# Side-chain swaps in a minibinder against TsaE

The target is the tRNA threonylcarbamoyladenosine biosynthesis protein TsaE from Planctomycetota.

Target sequence: MGNESLEITSRSVEQTIELGRKLGQALQGGEIIALVGQLGTGKTHLIKGLAMGLGINSSEAVTSPTFTLSNEYQGRLPLCHIDAYRLDHAKQLEALGFDEMCTPPTIVVVEWADRVQTLIEPYHPIWIYLEHRGLDERQIRMENLSPEAKKHLT

Starting minibinder sequence: SETRRKKKRLIRLIKRVLRYIERGKITDYWLYRSLIPLIVMLKELEEIDPESFRPLYRLVADVKERFESGEADQSTVYRVLAAVKRSLEKI

Folding the sequences together gives this model.
């Protein structure tokens, strides 16, 4: 049910946001989205698009909650945005109640997810890898998509 | 204790999933996703107290596999989860 892969080249911030919007439109509830990429690869832009696809008011700034760990938003599904940048160990996120954050139908988005991989991997997250490919180009690779989400994105 | 706190949370999550199935508003994909945190929590409990929790872990893991393959439907998942909840309440 969730083992499809997709690789896309984005050539602008706008394309990265639109990719996020399409993904957000395809979410059914309870998905965990794990973002991996260096600073400036478009993780926050992808999340902004994802929030738009969930119907979250785009006039509100969606910013990485680096110091607060998480922010919550309400669209057609609840969204919990977690930034693991400052975490050294997956057990830190576990101790903060990650299992409670993952209560369906909440969509959970984790930035810097490789830092907490051992905790979140058993939850079968959708992994999204973002890499620089030039000035405005980004290579975006997604794993563990549902067939329906992959069809929607293509 | 930590075990009892995790058990109470697991029971609450199972009750929530059962309620959603009863309402008939869920997709198969949503139910599949909802089983994953239950299995994670049961695996953690099994590691602490295998005698009490291994049979329950196996029941939920088995029904998830059968649901994913199409051998089980939402009503089968409901019956298994209800039985697991009753067993958890006795521990």
């Amino acid at each position: 049910m969730g083992n499809e892969s997709l690789e896309i080249t984005s050539r602008s911030v706008e394309q990265t946001i639109e990719l996020g919007r399409k993904l957000g439109q395809a979410l059914q509830g309870g998905e965990i989205i794990a973002l991996v990429g260096q600073l400036g690869t478009g993780k926050t832009h992808l999340i902004k698009g994802l929030a738009m696809g969930l119907g979250i008011n785009s006039s509100e700034a969606v910013t990485s909650p680096t110091f607060t760990l998480s922010n919550e938003y309400q669209g057609r599904l609840p969204l919990c945005h977690i930034d693991a940048y400052r975490l050294d160990h997956a057990k830190q996120l576990e101790a903060l109640g990650f299992d409670e954050m993952c209560t369906p139908p909440t969509i959970v988005v984790v930035e810097w997810a490789d830092r907490v991989q051992t905790l979140i991997e058993p939850y079968h997250p959708i992994w999204i890898y973002l890499e620089h490919r030039g000035l405005d180009e980004r290579q975006i690779r997604m794993e563990n998509l549902s067939p329906e989400a992959k069809k929607h994105l293509t | 204790s930590e075990t009892r706190r995790k058990k109470k949370r697991l029971i609450r999550l199972i009750k929530r999933v059962l309620r959603y199935i009863e309402r008939g508003k869920i997709t198969d994909y949503w139910l599949y996703r909802s089983l994953i945190p239950l299995i994670v929590m049961l695996k953690e409990l099994e590691e602490i107290d295998p005698e009490s929790f291994r049979p329950l872990y196996r029941l939920v893991a088995d029904v998830k596999e059968r649901f994913e393959s199409g051998e089980a439907d939402q009503s089968t998942v409901y019956r298994v989860l209800a039985a697991v909840k009753r067993s958890l309440e006795k521990i």

All structures and binding effects described here are computed, not measured.

## 1. Tyr29→Trp and Val40→Leu

Q: On the binder's second helix, Tyr29 rests against target Met1, Gln28, Glu31 and Ser146, and Val40 against target Pro122 and Tyr123. What do Tyr29→Trp and Val40→Leu do together?

A: They are predicted to weaken binding greatly, so the starting design remains the parent, the design on which the next swaps are made. The variant cannot be placed reliably on the target. Both new side chains are larger and may crowd their sites, but either could be responsible.

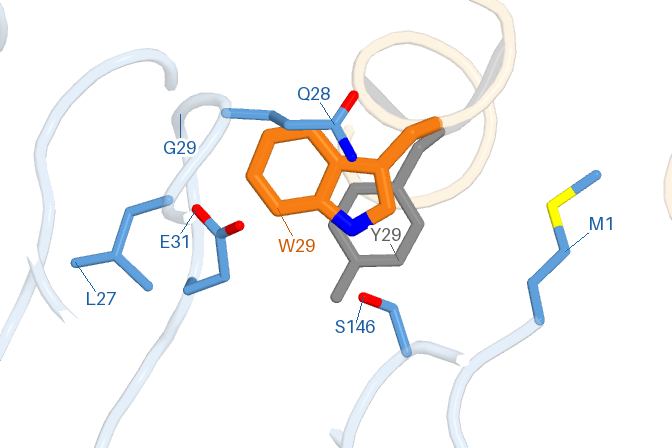
Tyr29→Trp laid onto the parent's pose, with the old side chain gray, the new one orange and target residues, including Met1, Gln28, Glu31 and Ser146, blue. Each close-up shows one of several predicted models, with close polar atoms joined by dashes; the discussion ignores those that don't recur across predictions.

## 2. Ile36→Asp

Q: Binder Ile36, in helix 2, lies against target Tyr123. How does Ile36→Asp fare?

A: Predicted affinity is far lower than the parent's, and no dependable binding arrangement emerges. Aspartate probably offers the aromatic ring too little nonpolar surface, and its charge is costly to shield from water.

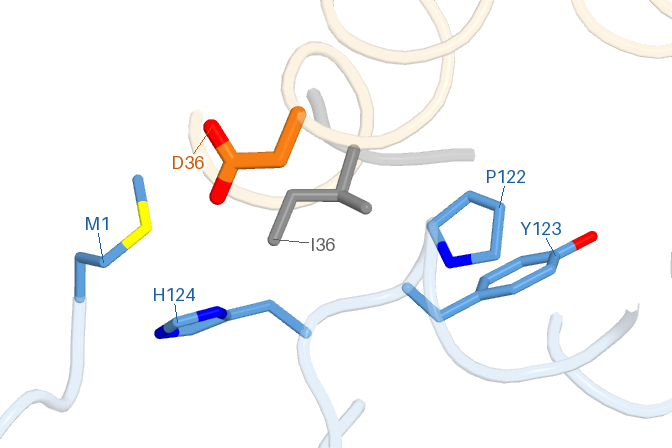
Ile36→Asp near target Pro122, Tyr123 and His124.

## 3. Tyr20→Trp

Q: Tyr20, in the binder's first helix, only grazes target Pro105. What follows from Tyr20→Trp?

A: The result is a predicted loss, and the parent stays. The variant's position on the target is uncertain, and so light an original contact does little to explain the loss.

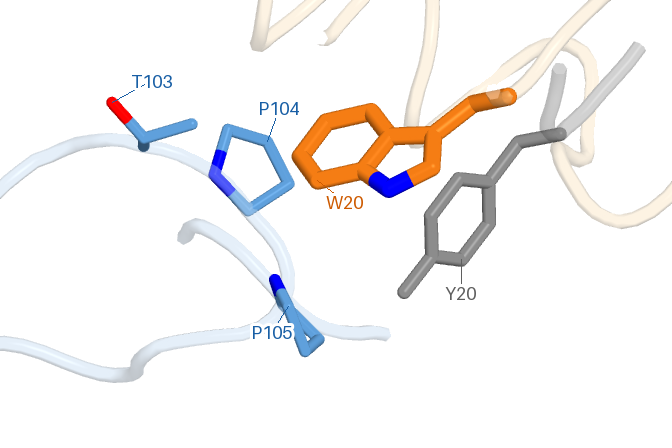
Tyr20→Trp beside target Thr103, Pro104 and Pro105.

## 4. Arg33→Met and Glu68→Gln

Q: Binder Arg33, in helix 2, hydrogen-bonds to the backbone of target Tyr123 and His124, while Glu68, in helix 3, brushes target Met1. What is the effect of Arg33→Met with Glu68→Gln?

A: The pair is predicted to destabilize the complex severely and is dropped. No trustworthy pose is found. Methionine's side chain cannot donate arginine's hydrogen bonds, which makes it the likelier cause, although the swaps are not tested separately.

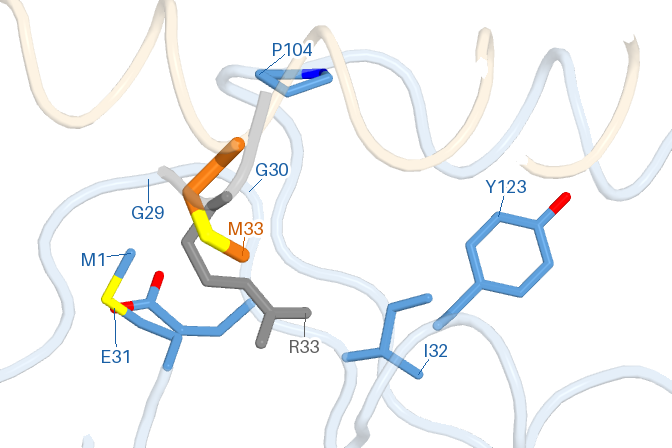
Arg33→Met among target Gly30, Glu31, Pro104 and Tyr123.

## 5. Pro37→Val

Q: Pro37 sits within the binder's second helix and touches target Tyr123. What happens with Pro37→Val?

A: Predicted affinity increases greatly, and this design becomes the parent. Val37 keeps the Tyr123 contact and also reaches target Pro104. Valine may fill the space between these rings better, and it restores a backbone NH that could steady the helix.

Other contacts shift too. Binder Arg9 gains a salt bridge to target Glu100, while binder Glu44 comes near the like-charged target Asp99. Binder Leu13 and Arg16 no longer lean on target Thr103, and binder Ser34 eases off Pro104.

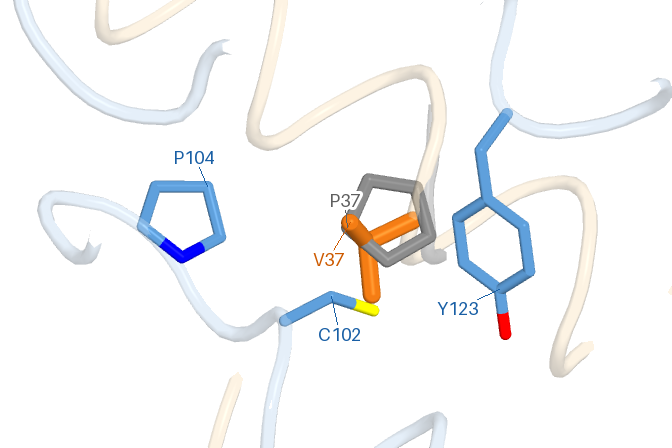
Pro37→Val with target Cys102, Pro104 and Tyr123.

## 6. Ser34→Pro

Q: Binder Ser34, in helix 2, now makes only glancing contact with target Pro104. How does Ser34→Pro compare with the parent?

A: It brings a large predicted loss, so serine stays. The binder has no well-defined placement. Proline lacks the backbone NH used in helical hydrogen bonding and may distort the stretch carrying binder Arg33 and Val37.

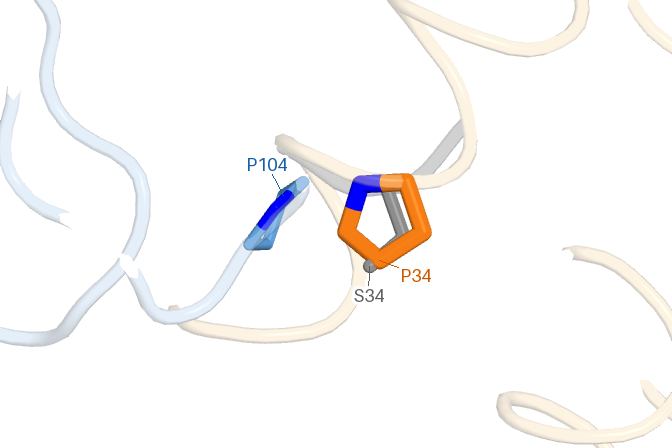
Ser34→Pro laid onto the parent's pose beside target Pro104.

## 7. Tyr29→Phe

Q: In this parent, binder Tyr29 nestles against target Met1, Gln28 and Glu31. What does Tyr29→Phe change?

A: Predicted affinity is about the same, and the parent keeps tyrosine. Phe29 touches the same residues, suggesting that the ring does the work and the hydroxyl adds little.

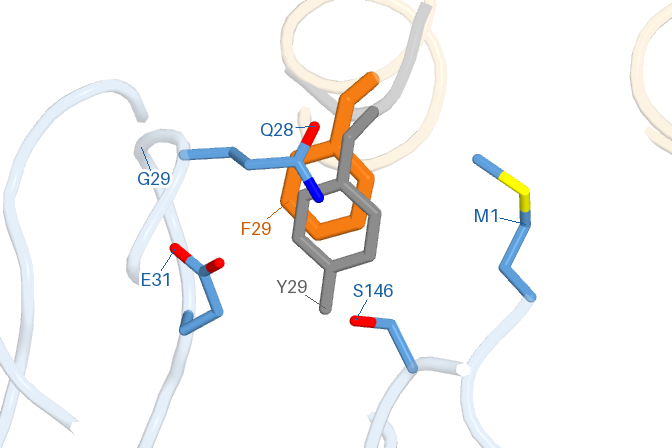
Tyr29→Phe with target Met1, Gln28, Glu31 and Ser146.

## 8. Lys6→Arg

Q: Binder Lys6, in helix 1, has no lasting contact with the target. What comes of Lys6→Arg?

A: Predicted binding is essentially unchanged, and the swap is not kept. Arg6 does form a salt bridge with target Glu94. Its benefit may be offset by the cost of ordering a flexible side chain and displacing water.

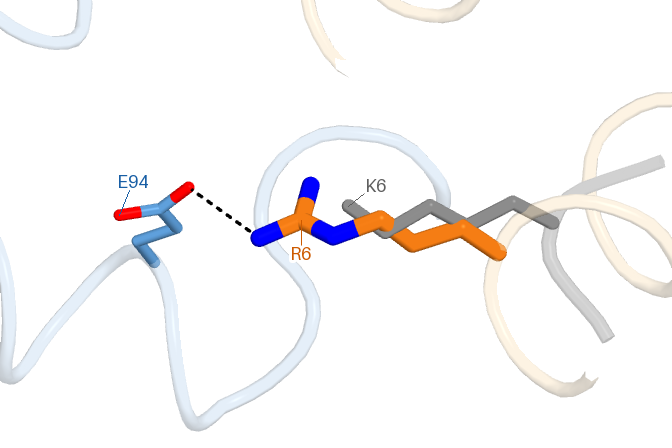
Lys6→Arg and target Glu94.

## 9. Tyr29→Glu and Lys64→Arg

Q: Binder Tyr29 contacts target Met1, Gln28 and Glu31, and binder Lys64, in helix 3, skims target His124. How does a design with Tyr29→Glu and Lys64→Arg do?

A: Predicted affinity decreases sharply, and neither swap is carried forward. The new contacts cannot be read with confidence. Glutamate removes the ring and could repel target Glu31, though a contribution from Arg64 cannot be excluded.

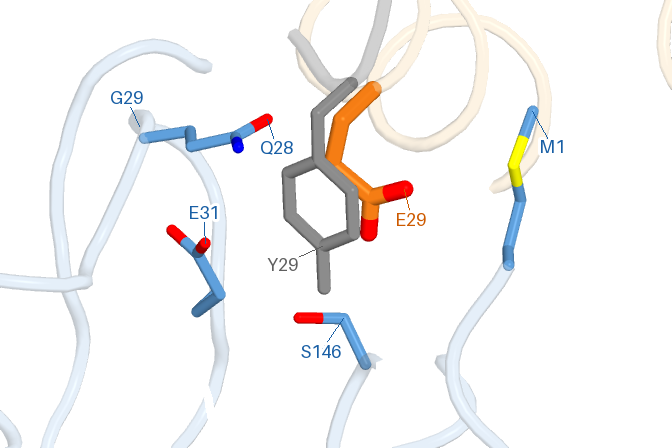
Tyr29→Glu near target Met1, Gln28 and Glu31.

## 10. Tyr29→Leu

Q: What if Tyr29→Leu alone replaces the binder ring that meets target Met1, Gln28 and Glu31?

A: This swap is predicted to weaken binding greatly, leaving the parent in place. No convincing pose results. Since phenylalanine is tolerated, the site appears to need a flat aromatic ring, with hydrophobicity alone being insufficient.

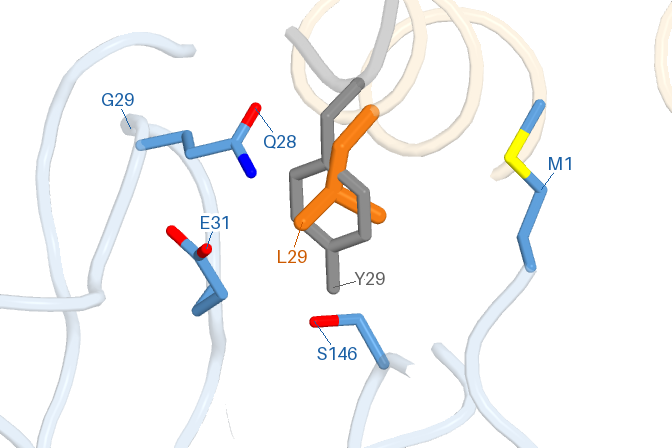
Tyr29→Leu beside target Met1, Gln28 and Glu31.

## 11. Tyr29→Ser and Val37→Asn

Q: Binder Tyr29 lies against target Met1, Gln28 and Glu31, and binder Val37 against target Pro104 and Tyr123. What results from Tyr29→Ser plus Val37→Asn?

A: A large predicted loss follows, and both swaps are discarded. The modelled arrangement is unreliable. Small polar side chains probably give up nonpolar packing at both sites, but the share of each is unknown.

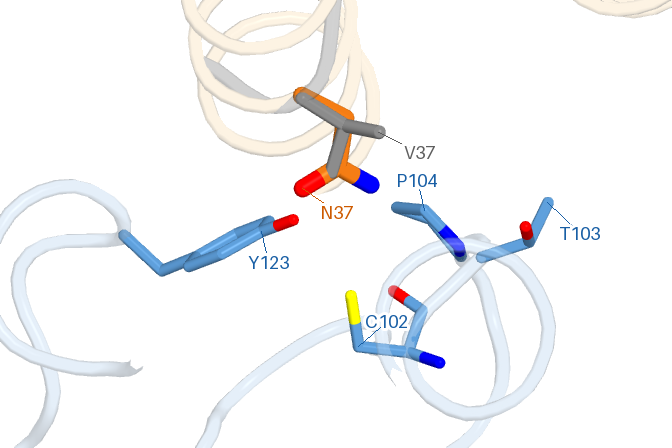
Val37→Asn laid onto the parent's pose near target Thr103, Pro104 and Tyr123.

## 12. Arg33→Val and Glu44→Arg

Q: Binder Arg33 hydrogen-bonds to the backbone of target Gly30, Tyr123 and His124 and touches Gly30 and Pro104. Farther along helix 2, binder Glu44 sits near the acidic target Glu94 and Asp99. What do Arg33→Val and Glu44→Arg do?

A: Together they are predicted to destabilize the complex greatly, so the parent stands. The variant finds no clear position. Arginine should suit the acidic patch, so the more plausible cause is valine's inability to replace Arg33's hydrogen bonds, though neither swap is isolated.

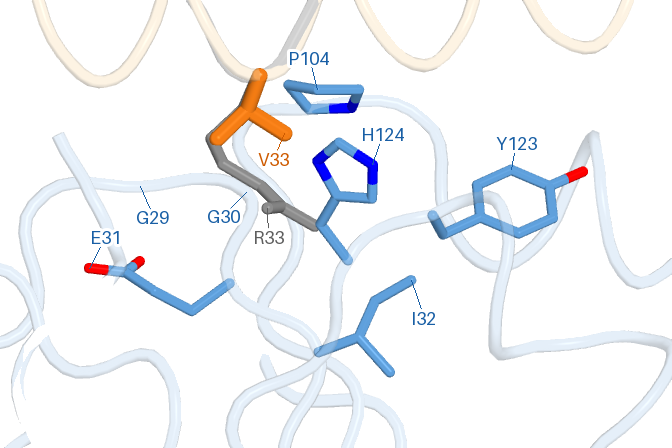
Arg33→Val laid onto the parent's pose among target Gly30, Pro104, Tyr123 and His124.

## 13. Val40→Arg and Glu68→Phe

Q: Binder Val40 rests on target Pro122 and Tyr123, while binder Glu68 scarcely reaches target Met1. How do Val40→Arg and Glu68→Phe fare?

A: Predicted affinity is much lower, and the design is set aside. Its contacts are too uncertain to describe. A long, charged arginine may fit poorly on valine's nonpolar patch, but Phe68 could also contribute.

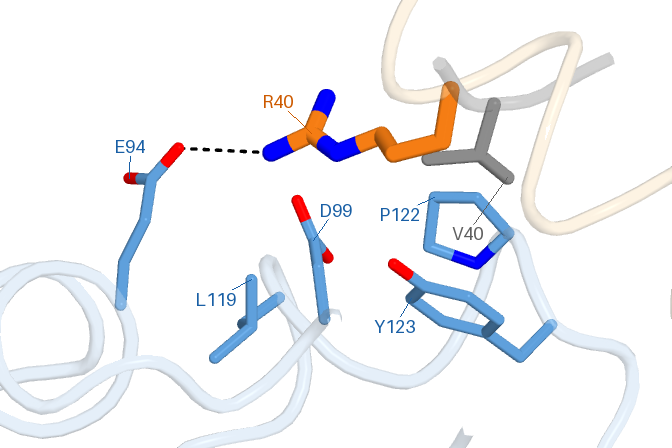
Val40→Arg with target Glu94, Asp99, Leu119, Pro122 and Tyr123.

## 14. Asp28→Glu

Q: Asp28, at the start of the binder's second helix, makes no consistent target contact. What is the effect of Asp28→Glu?

A: There is no appreciable predicted gain or loss, and aspartate stays. Glu28 also fails to engage the target steadily, so extra length with the same charge probably matters little.

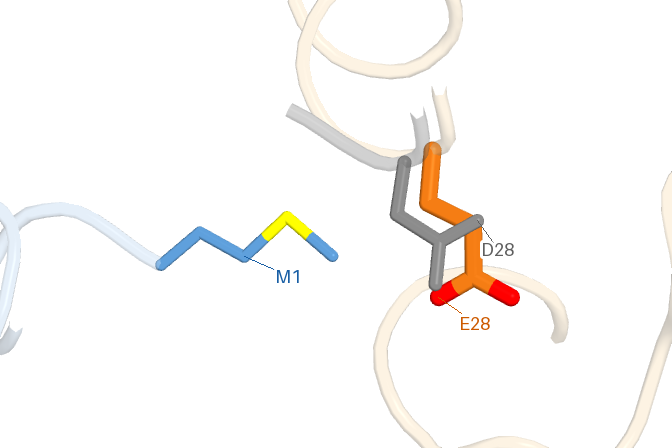
Asp28→Glu and target Met1.

## 15. Met41→Arg and Glu44→Lys

Q: In binder helix 2, Met41 has no regular partner on the target, and Glu44 faces the like charges of target Glu94 and Asp99. What happens with Met41→Arg and Glu44→Lys?

A: The pair is predicted to strengthen binding greatly, and both swaps join Val37 in the parent. Arg41 hydrogen-bonds to target Thr103 and the backbone of Asp99. Lys44 forms salt bridges with Glu94 and Asp99, while binder Arg9 loses its own bridge to Asp99. Turning repulsion into attraction and adding hydrogen bonds are both plausible reasons, and neither swap can take sole credit.

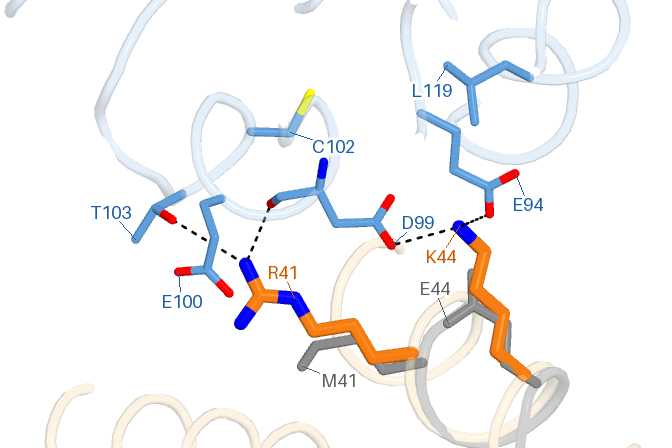
Met41→Arg and Glu44→Lys with target Glu94, Asp99, Glu100 and Thr103.

## 16. Trp30→Phe

Q: Binder Trp30, in helix 2, presses against target Gly29, Pro104 and Pro105. How does Trp30→Phe compare?

A: Predicted affinity is higher, and Phe30 is carried into the parent. It keeps the same partners, while Thr27, in the adjoining binder loop, now touches and hydrogen-bonds to target Gln28. The smaller ring may let that loop settle closer.

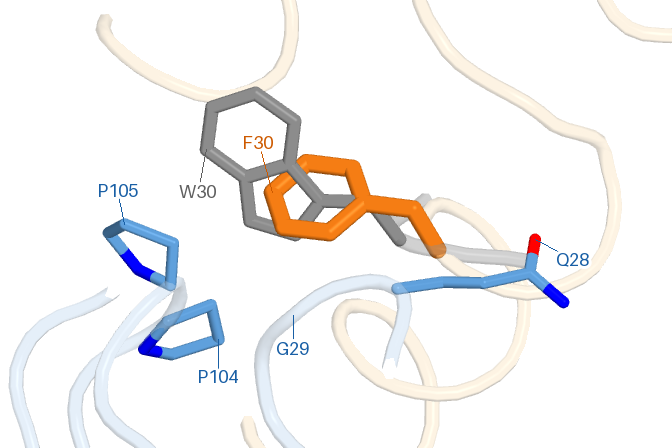
Trp30→Phe among target Gln28, Gly29, Pro104 and Pro105.

## 17. Phe67→Leu

Q: Phe67, in the binder's third helix, leans on target Met1. What does Phe67→Leu do?

A: Predicted affinity holds roughly level, and the parent keeps phenylalanine. Leu67 only just reaches Met1, which suggests that this contact contributes little.

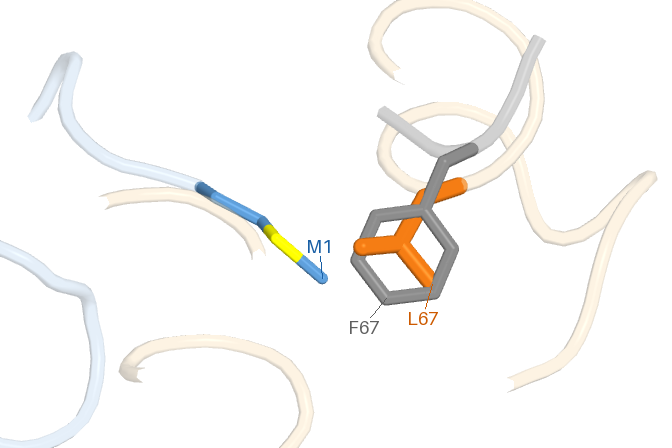
Phe67→Leu beside target Met1.

## 18. Arg33→Tyr and Phe67→Trp

Q: Binder Arg33 lies against target Gly30 and hydrogen-bonds to the backbone of Gly30, Tyr123 and His124. Binder Phe67 touches target Met1. What follows from Arg33→Tyr with Phe67→Trp?

A: The predicted loss is large, and neither swap is kept. Tyr33 contacts target Gly30 and Glu31 but lacks the backbone hydrogen bonds, and Trp67 still meets Met1. Binder Leu13 gains contact with target Pro104, and binder Tyr32 a hydrogen bond to target His124. These apparently cannot make up for arginine's bonds, although Trp67 may share responsibility.

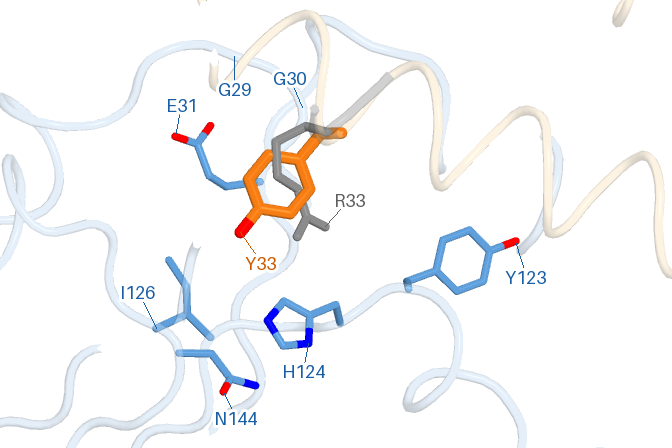
Arg33→Tyr near target Gly30, Glu31, Tyr123 and His124.

## What TsaE wants from a binder

The best design overall is design 16, which carries Trp30→Phe, Pro37→Val, Met41→Arg and Glu44→Lys. Its predicted affinity is far higher than the starting design's, and its interface is modelled with confidence.

Final sequence: SETRRKKKRLIRLIKRVLRYIERGKITDYFLYRSLIVLIVRLKKLEEIDPESFRPLYRLVADVKERFESGEADQSTVYRVLAAVKRSLEKI

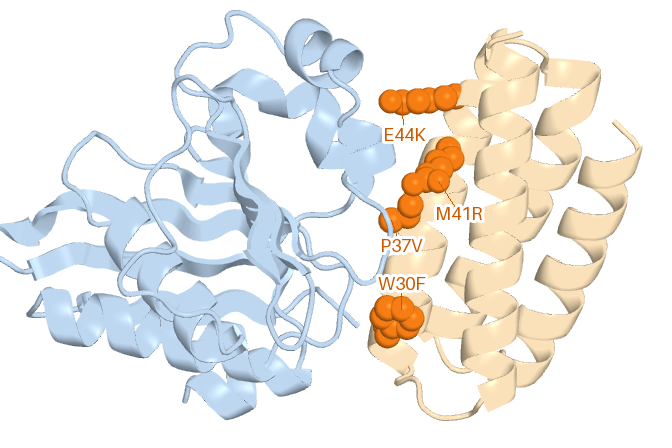
The whole final complex, with the target pale blue, the binder pale orange and the side chains that differ from the start as orange spheres.

The predictions favor an interface carried by binder helix 2, with aromatic rings at one end. Tyrosine or phenylalanine suits position 29, against target Met1, Gln28 and Glu31. At position 30, phenylalanine is preferred to tryptophan against target Gly29, Pro104 and Pro105.

In the middle of the helix, they favor nonpolar Ile36, Val37 and Val40 around target Tyr123, and Arg33 bonded to the target's backbone. Every design that replaces Arg33 shows a large predicted loss, though each includes another swap. At the far end, Arg41 and Lys44 are favored as a pair, facing target Glu94, Asp99 and Thr103. Binder Arg9, Arg16 and Thr27 add polar contacts from outside this helix.

The predictions disfavor proline at binder positions 34 and 37, a nonaromatic residue at 29, aspartate at 36 and tryptophan at 20. Larger residues at 40 and an acid at 44 also look unfavorable, although that evidence comes from paired swaps. The conservative swaps at 6, 28 and 67 leave predicted binding about the same, even when a contact appears or fades.